# Sequence edits to a minibinder against UPF0246 protein ING2E5A_0429

The target is ING2E5A_0429, a UPF0246 family protein from Bacteroidia.

Target sequence: MQIILSPAKRMNFDLQEGDSIETTVPLFQAKSIEVLDACRTLSEADVAEKMKVHRNIARQVYGYFQSFNSRTVPQRAAALAYDGIAYKGLNAHDFNDDEVAFAQRHLNIISGLYGVLRPFDRIKPYRLEFSRKIQPDGYKDLYDFWKEDVNRYLSKKLAGEERVVINVASKEYSGMLYRKLLPENTRIVEVVFLQQENGELRQVVVHSKKARGLMARFIIKNRLKLVEEVKAFDYENYFFYPQLSTEDKWVFIR

The site lies near the target's C-terminus. It comprises Phe218, Asn222, Glu228, Glu229, Lys231, Ala232 and Pro242 in helices, Ile253 and Arg254 in a strand, and Leu224, Leu226, Asp234, Asn237, Phe239 and Phe240 in loops. The binder is a 64-residue miniprotein.

Starting sequence: DDDDSDDNTPDGKLYLKYPFKIVLGPDALTPSEKKEVREMAKRMEKSKNKKARRRAAIAKYFLK

This is the structural model for those sequences.
Amino acid sequence: MQIILSPAKRMNFDLQEGDSIETTVPLFQAKSIEVLDACRTLSEADVAEKMKVHRNIARQVYGYFQSFNSRTVPQRAAALAYDGIAYKGLNAHDFNDDEVAFAQRHLNIISGLYGVLRPFDRIKPYRLEFSRKIQPDGYKDLYDFWKEDVNRYLSKKLAGEERVVINVASKEYSGMLYRKLLPENTRIVEVVFLQQENGELRQVVVHSKKARGLMARFIIKNRLKLVEEVKAFDYENYFFYPQLSTEDKWVFIR
Amino acid sequence: DDDDSDDNTPDGKLYLKYPFKIVLGPDALTPSEKKEVREMAKRMEKSKNKKARRRAAIAKYFLK
């Protein structure tokens, strides 16, 4: 099975004592440079407009693009550098060697700059949401730019295993999946997290985001062999809720 | 939040044996394992602990 997870907007490059895990180089470095080159044509004002961010954030993001090739730019494993609530749920700091190896084979982080990342690929500071109108030469947008490479990479991995994608990414990032480029009969399982609020089941965004990371952690920590075993997920009082689930949409509630 | 120390209270157990076999269905368990899980689920459904009751209900769903 393959797991799809969103990146985070916030990053932390302050190395911690637990950052001894061996890292790898991102898969699509040449194509990442093409995206970076498109981003480096933007002024601070262009960054504010295109990234839809306040001017203080735009200045920071502009600085990331302009300094990206500097020798002083820090690097960190993607799963440790991303500082969003989903990555608090994932908590990759405590992975042992077998969990790291499993995660590198089975966890896929979708990125506008890198295309797809293994959790322990070294990344640099950036901010680029996949849905932004960045147009590398000859391409309509980042979906158009990354479609072939990301889906062919996933297709190659799925061909040698159980052909299931566990989608714990947002629509922005899971929109990268293109069924025609995936192996025939590939299942895409959507995972949904709800909680009771005043007697009703609803999605609470912050808790749902954390639960996406917790689900990826559960799969990795248990080295799950069969996709149906994911239904045993019970972190943070979540449990599988059959009444709202279908074959390819699995609802967990707390 | 992830502290399961409360789960070992005398009033109820929060965990069933064979959680991965349970979700695969009754054919993934031996007759002895299935009997053990059903008996434990019966006890856990009466627990004062909400987690134990929820896990019992899930086990009953998959083993019906």
């Amino acid at each position: 099975m393959q797991i799809i997870l969103s990146p985070a907007k916030r990053m932390n490059f302050d190395l911690q004592e637990g950052d001894s895990i061996e890292t790898t180089v991102p898969l699509f470095q040449a194509k990442s440079i093409e995206v970076l080159d498109a981003c480096r044509t933007l002024s601070e004002a262009d960054v504010a407009e295109k990234m839809k961010v306040h001017r203080n954030i735009a200045r920071q993001v502009y600085g990331y693009f302009q300094s990206f090739n500097s020798r002083t730019v820090p690097q960190r494993a993607a799963a440790l550098a991303y500082d969003g609530i989903a990555y608090k749920g994932l908590n990759a700091h405590d992975f042992n060697d077998d969990e790291v190896a499993f995660a590198q084979r089975h966890l896929n982080i979708i990125s506008g700059l890198y295309g797809v990342l293994r959790p322990f690929d070294r990344i640099k500071p950036y901010r680029l949401e996949f849905s932004r109108k960045i147009q590398p030469d000859g391409y309509k947008d980042l979906y158009d730019f990354w479609k072939e490479d990301v889906n062919r990479y996933l297709s190659k991995k799925l061909a040698g295993e159980e052909r299931v994608v566990i989608n714990v990414a947002s629509k922005e990032y899971s929109g990268m999946l293109y069924r025609k480029l995936l192996p025939e009969n590939t299942r895409i399982v959507e995972v949904v997290f709800l909680q009771q609020e005043n007697g009703e089941l609803r999605q609470v965004v912050v808790h749902s985001k954390k639960a996406r990371g917790l689900m990826a952690r559960f799969i990795i920590k248990n080295r799950l062999k069969l996709v149906e075993e994911v239904k045993a997920f019970d972190y943070e009082n979540y449990f599988f809720y059959p009444q709202l689930s279908t074959e390819d949409k699995w609802v967990f509630i707390r | 939040d992830d502290d399961d120390s409360d789960d070992n209270t005398p009033d109820g157990k929060l965990y069933l044996k064979y959680p991965f076999k349970i979700v695969l269905g009754p054919d993934a368990l031996t007759p002895s394992e299935k009997k053990e899980v059903r008996e434990m689920a019966k006890r856990m459904e009466k627990s004062k602990n909400k987690k134990a009751r929820r896990r019992a209900a899930i086990a009953k769903y998959f083993l019906k």

At the start, the binder meets the target through Phe20, Val23 and Leu24 of helix 1 and Lys51, Arg54, Arg55, Ile58, Tyr61 and Phe62 of helix 3. Every structure and every effect on binding described here is computed, not measured. Each candidate is made from the running best and compared with it, and all edits are to the binder.

1. Pro19Gln/Val23Ile changes helix 1, where Pro19 grazes target Ala232 and Val23 rests against target Glu229, Lys231 and Ala232. The pair is predicted to be helpful, and this candidate becomes the running best. Gln19 lies against Ala232 and hydrogen-bonds to its backbone and to target Asp234, while Ile23 keeps Lys231 and Ala232 but loses Glu229. The new hydrogen bonds, which proline cannot donate, may explain the gain, although neither edit is tested alone.

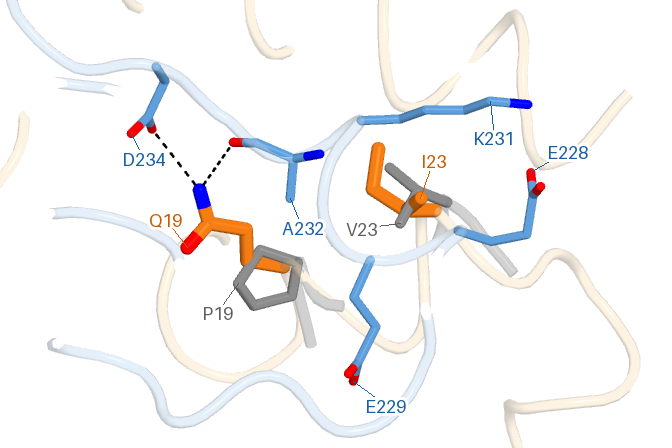
Pro19Gln and Val23Ile beside target Glu229, Lys231, Ala232 and Asp234, with old side chains in gray, new ones in orange and target residues in blue. These views use one predicted model apiece and draw its polar contacts as dashes; only those that persist from model to model count as bonds in the text.

2. Asp1Ser/Phe20Ile alters a loop residue with no stable target contact and a helix 1 ring that nestles among target Phe218, Asn222, Leu224, Glu229 and Ala232. The combination is expected to hurt badly and is dropped. Of those five partners, Ile20 retains only Glu229. The smaller, branched side chain probably cannot fill the space the ring occupies, though a contribution from Asp1Ser is not excluded.

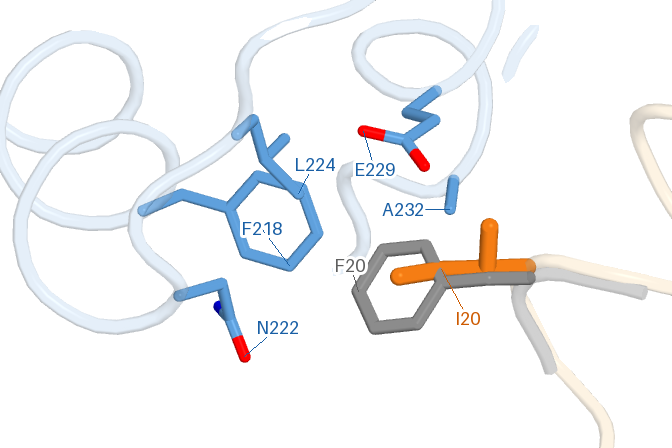
Phe20Ile with target Phe218, Asn222, Leu224, Glu229 and Ala232.

3. Leu24Ile replaces a helix 1 leucine that sits against target Leu226. The edit is predicted to be harmful, so Leu24 stays. Ile24 only brushes Leu226 and target Glu229. Because the two side chains are isomers, shape is the likely cause: isoleucine branches nearer the backbone and presents less bulk at its tip.

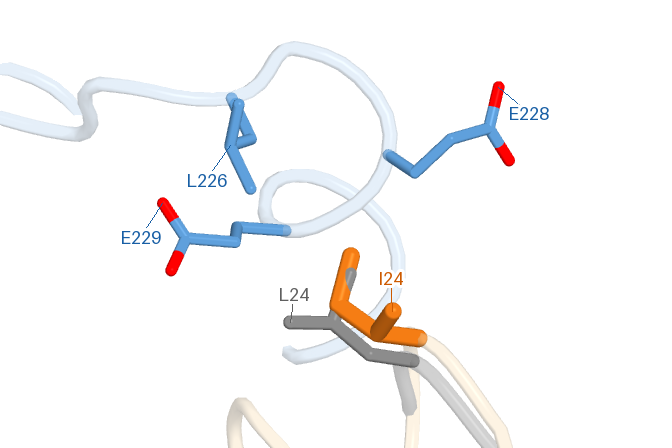
Leu24Ile with target Leu226, Glu228 and Glu229.

4. Asp27Ser/Val37Ala changes one residue in a loop and one in helix 2, neither in lasting contact with the target. The pair is predicted to be harmless, but it brings no gain and is not kept. Ser27 and Ala37 also stay off the interface, which probably explains why they matter so little.

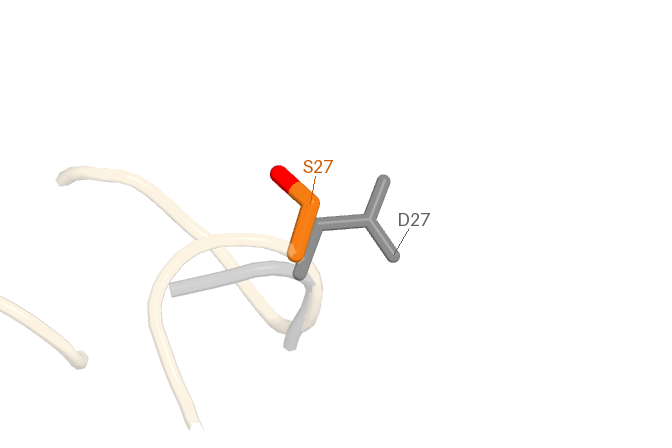
Asp27Ser, with no target residue near enough to be drawn.

5. Gln19Leu/Arg54Glu alters helices 1 and 3. Gln19 hydrogen-bonds to target Ala232 and Asp234, while Arg54 hydrogen-bonds to the backbone of target Asn237 and lies against target Phe239 and Arg254. This candidate is predicted to be very harmful and is discarded. The binder can no longer be placed reliably on the target, so its new contacts are unknown. Neither new side chain can donate the old hydrogen bonds, and glutamate reverses a charge, but the loss cannot be assigned to either edit.

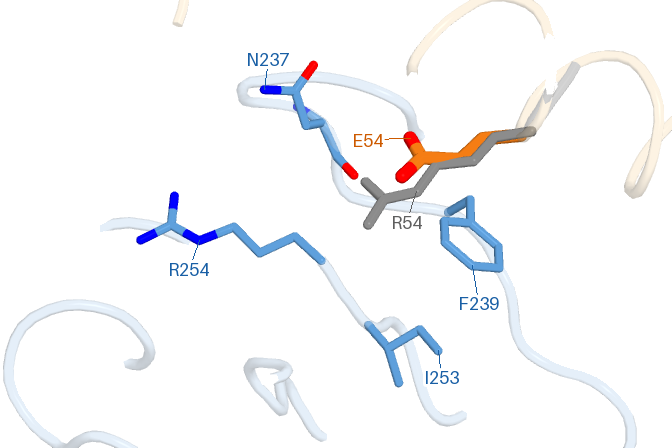
Arg54Glu with target Asn237, Phe239, Ile253 and Arg254.

6. Asp3Leu replaces a residue of the N-terminal loop that hydrogen-bonds to target Asn237. The edit is expected neither to help nor to hurt, and the running best is unchanged. Leu3 makes no persistent contact with the target. The lost bond appears to be worth little, as is common when a loop is mobile and water competes for the same groups.

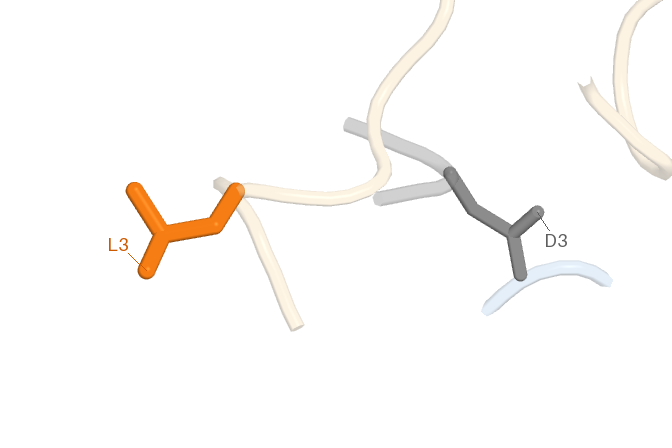
Asp3Leu, with the earlier binder superposed on the new pose and no target residue close enough to show.

7. Asp7Gly/Tyr61Arg changes a loop residue that has no regular target partner and a helix 3 tyrosine that leans on target Pro242. The result is predicted to be severely harmful, and both edits are dropped. No dependable bound arrangement emerges. Aromatic rings often stack well on proline, so losing Tyr61 is a plausible cause, although Gly7 could also loosen the binder's own structure.

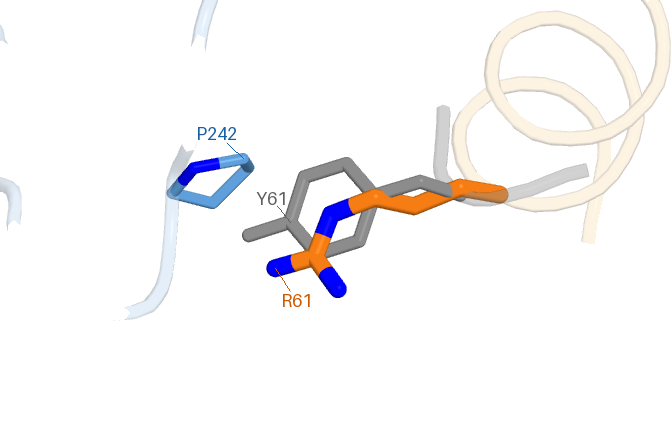
Tyr61Arg with target Pro242.

8. Asp27Ser now appears alone, at a loop position that does not engage the target. It is predicted to be harmless, with no advantage, and is not adopted. Ser27 finds no target partner either. Together with candidate 4, this suggests that the charge here is unimportant to the interface.

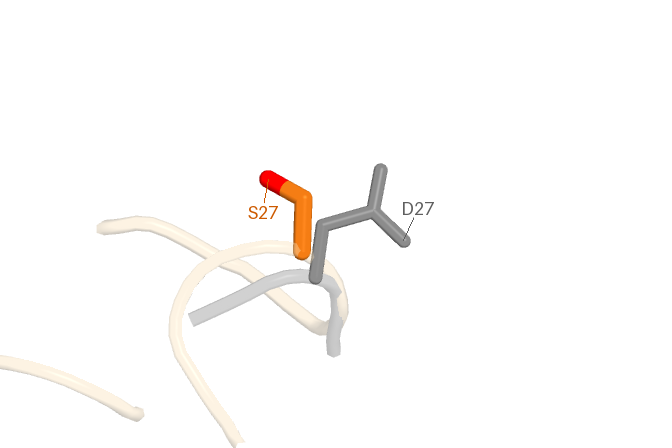
Asp27Ser in its loop, with no target residue within drawing range.

9. Ile23Val/Ile58Val shortens two side chains by one carbon each. Ile23 touches target Lys231 and Ala232, and Ile58 in helix 3 touches target Phe239. These edits are expected to help, and both enter the running best. Val23, the starting residue, recovers its contact with target Glu229, while Val58 still meets Phe239. The recovered contact may account for the gain, which would point to Gln19 as the useful part of candidate 1, but the two valines are not tested separately.

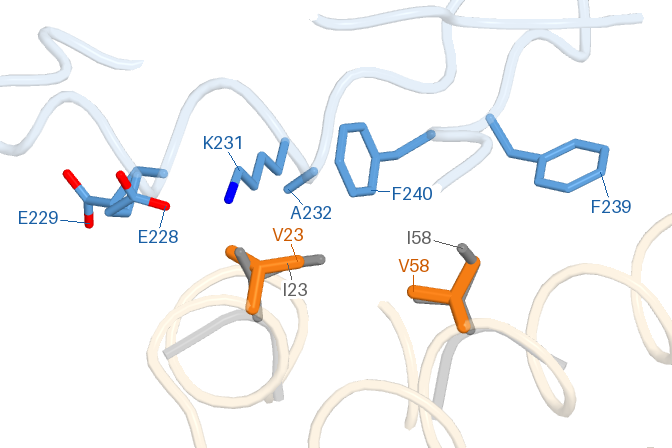
Ile23Val and Ile58Val with target Glu229, Lys231, Ala232, Phe239 and Phe240.

10. Val58Met replaces the newly placed valine, whose only target partner is Phe239. The edit is predicted to be helpful and is carried forward. Met58 reaches both Phe239 and target Phe240, and binder Lys51 and Arg55 now also settle against Phe239. A long, flexible, sulfur-containing side chain probably fits these two aromatic residues better than a short, branched one.

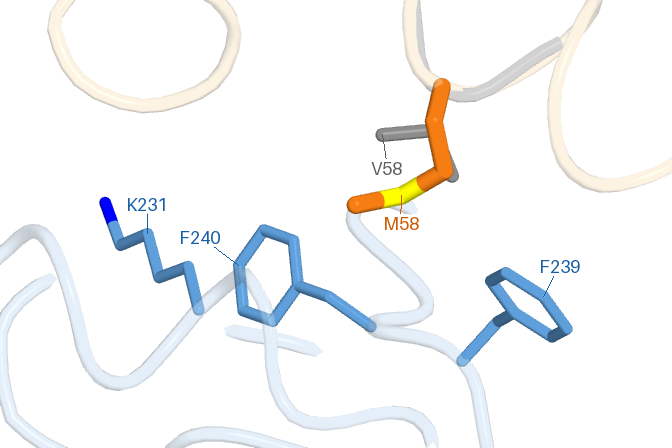
Val58Met with target Lys231, Phe239 and Phe240.

11. Asp2Ser changes a loop residue that only skims target Asn237. Predicted to be harmless but no improvement, it is left out. Ser2 has no stable contact with the target, and the original touch is presumably too faint to matter.

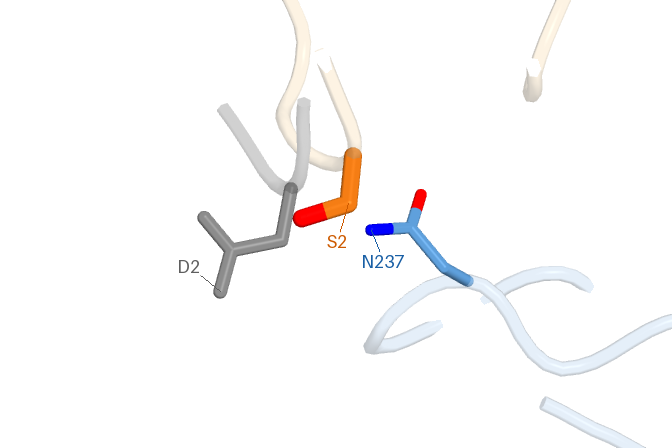
Asp2Ser with target Asn237.

12. Leu16His/Phe20Tyr alters helix 1, where Leu16 lightly touches target Asp234 and Phe20 sits among target Phe218, Asn222, Leu224, Glu229 and Ala232. The pair is expected to hurt greatly and is not kept. His16 still grazes Asp234, and Tyr20 retains all five partners while adding a hydrogen bond to Asn222. In helix 3, binder Lys51 and Arg55 lose contact with target Phe239. The contacts at the edited positions do not explain so large a loss. Partly burying a hydroxyl may be costly, or histidine may disturb the helix.

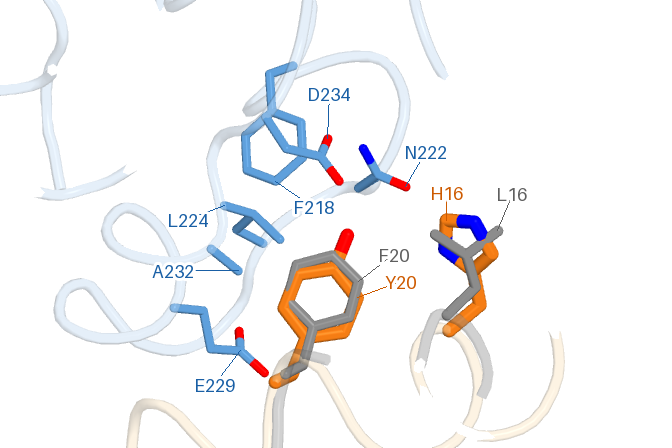
Leu16His and Phe20Tyr with target Phe218, Asn222, Leu224, Glu229, Ala232 and Asp234.

13. Gln19Ser/Val23Lys changes Gln19, which in the running best now only brushes target Ala232 and Asp234, and Val23, which rests on target Glu229, Lys231 and Ala232. The combination is predicted to be highly harmful, and the running best stands. The binder's position becomes too uncertain for contacts to be read. A long, positive side chain may fit poorly in the valine's place beside target Lys231, though Ser19 may share the responsibility.

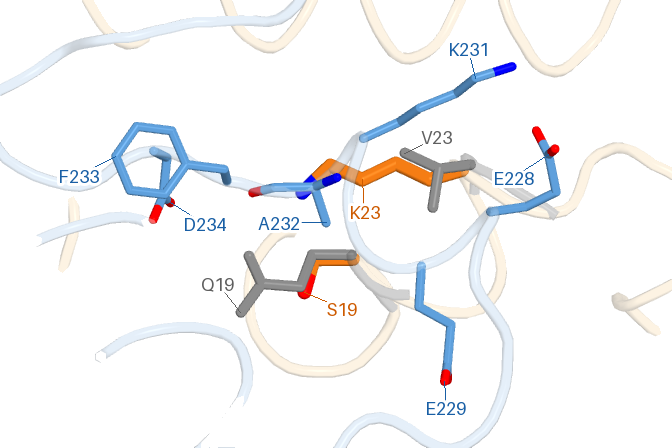
Gln19Ser and Val23Lys, superposed on the earlier design's pose, with target Glu229, Lys231, Ala232 and Asp234.

14. Arg54Val removes the arginine that hydrogen-bonds to the backbone of target Asn237 and contacts target Phe239 and Arg254. The edit is predicted to be harmless, and with nothing gained Arg54 stays. Val54 touches only Phe239, from which binder Lys51 and Arg55 withdraw. The arginine's charge and hydrogen bond therefore seem dispensable. The loss in candidate 5 more likely reflects the introduced glutamate, Gln19Leu, or both.

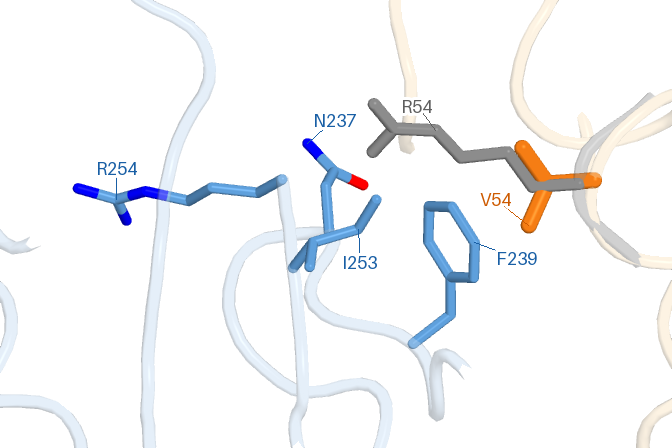
Arg54Val with target Asn237, Phe239, Ile253 and Arg254.

15. Phe20Lys replaces the ring that contacts target Phe218, Asn222, Leu224, Glu229 and Ala232. It is expected to hurt and is not adopted. Lys20 keeps only Glu229, while binder Gln19 regains its close contact with Ala232 and its hydrogen bonds to that backbone and to target Asp234. These polar contacts apparently cannot make up for the lost hydrophobic ones, which fits the isoleucine result in candidate 2.

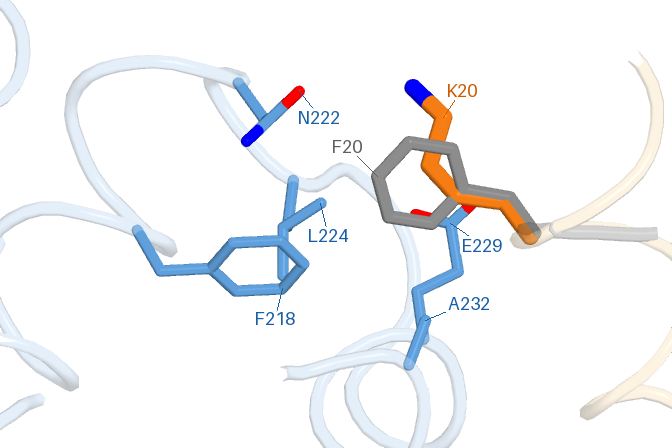
Phe20Lys with target Phe218, Asn222, Leu224, Glu229 and Ala232.

The best design overall is candidate 10, which differs from the start by Pro19Gln/Ile58Met. Together these edits are predicted to be very helpful, and the interface is modelled with confidence.

Final sequence: DDDDSDDNTPDGKLYLKYQFKIVLGPDALTPSEKKEVREMAKRMEKSKNKKARRRAAMAKYFLK

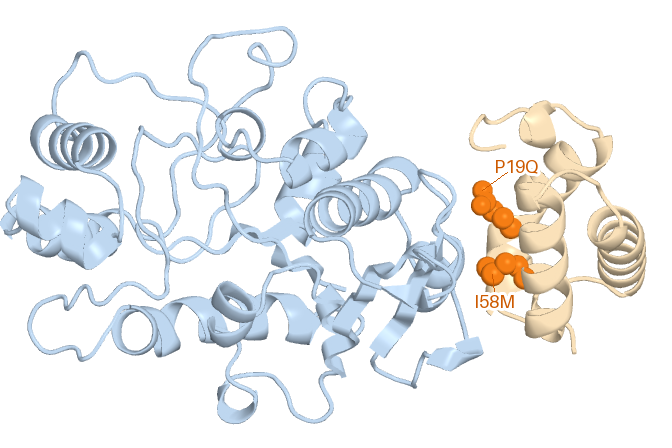
The whole final complex, with the target in pale blue, the binder in pale orange and the side chains introduced by Pro19Gln/Ile58Met as orange spheres.

The predictions favor a binder that covers two largely hydrophobic patches, one with each contacting helix. On helix 1, they favor phenylalanine at position 20, against target Phe218, Leu224 and their neighbors. Position 23 suits a compact nonpolar residue such as valine, against target Glu229, Lys231 and Ala232, and position 24 suits leucine, against target Leu226. Glutamine at position 19 belongs to every improved design, although its hydrogen bonds come and go.

On helix 3, the predictions favor methionine at position 58, spanning target Phe239 and Phe240, and this is the only gain traced to a single edit. They also favor keeping Tyr61 against target Pro242. Position 54 accepts arginine or valine, both of which touch target Phe239. Binder Arg55 forms a salt bridge with target Asp234, and binder Phe62 lies against target Lys231 and Phe240, but neither is tested by an edit.

The predictions disfavor lysine at binder position 20 and isoleucine at 24. On the less direct evidence of paired edits, they also disfavor isoleucine or tyrosine at 20, lysine at 23, glutamate at 54 and arginine at 61. The edits tried at binder positions 2, 3, 27 and 37 make little predicted difference.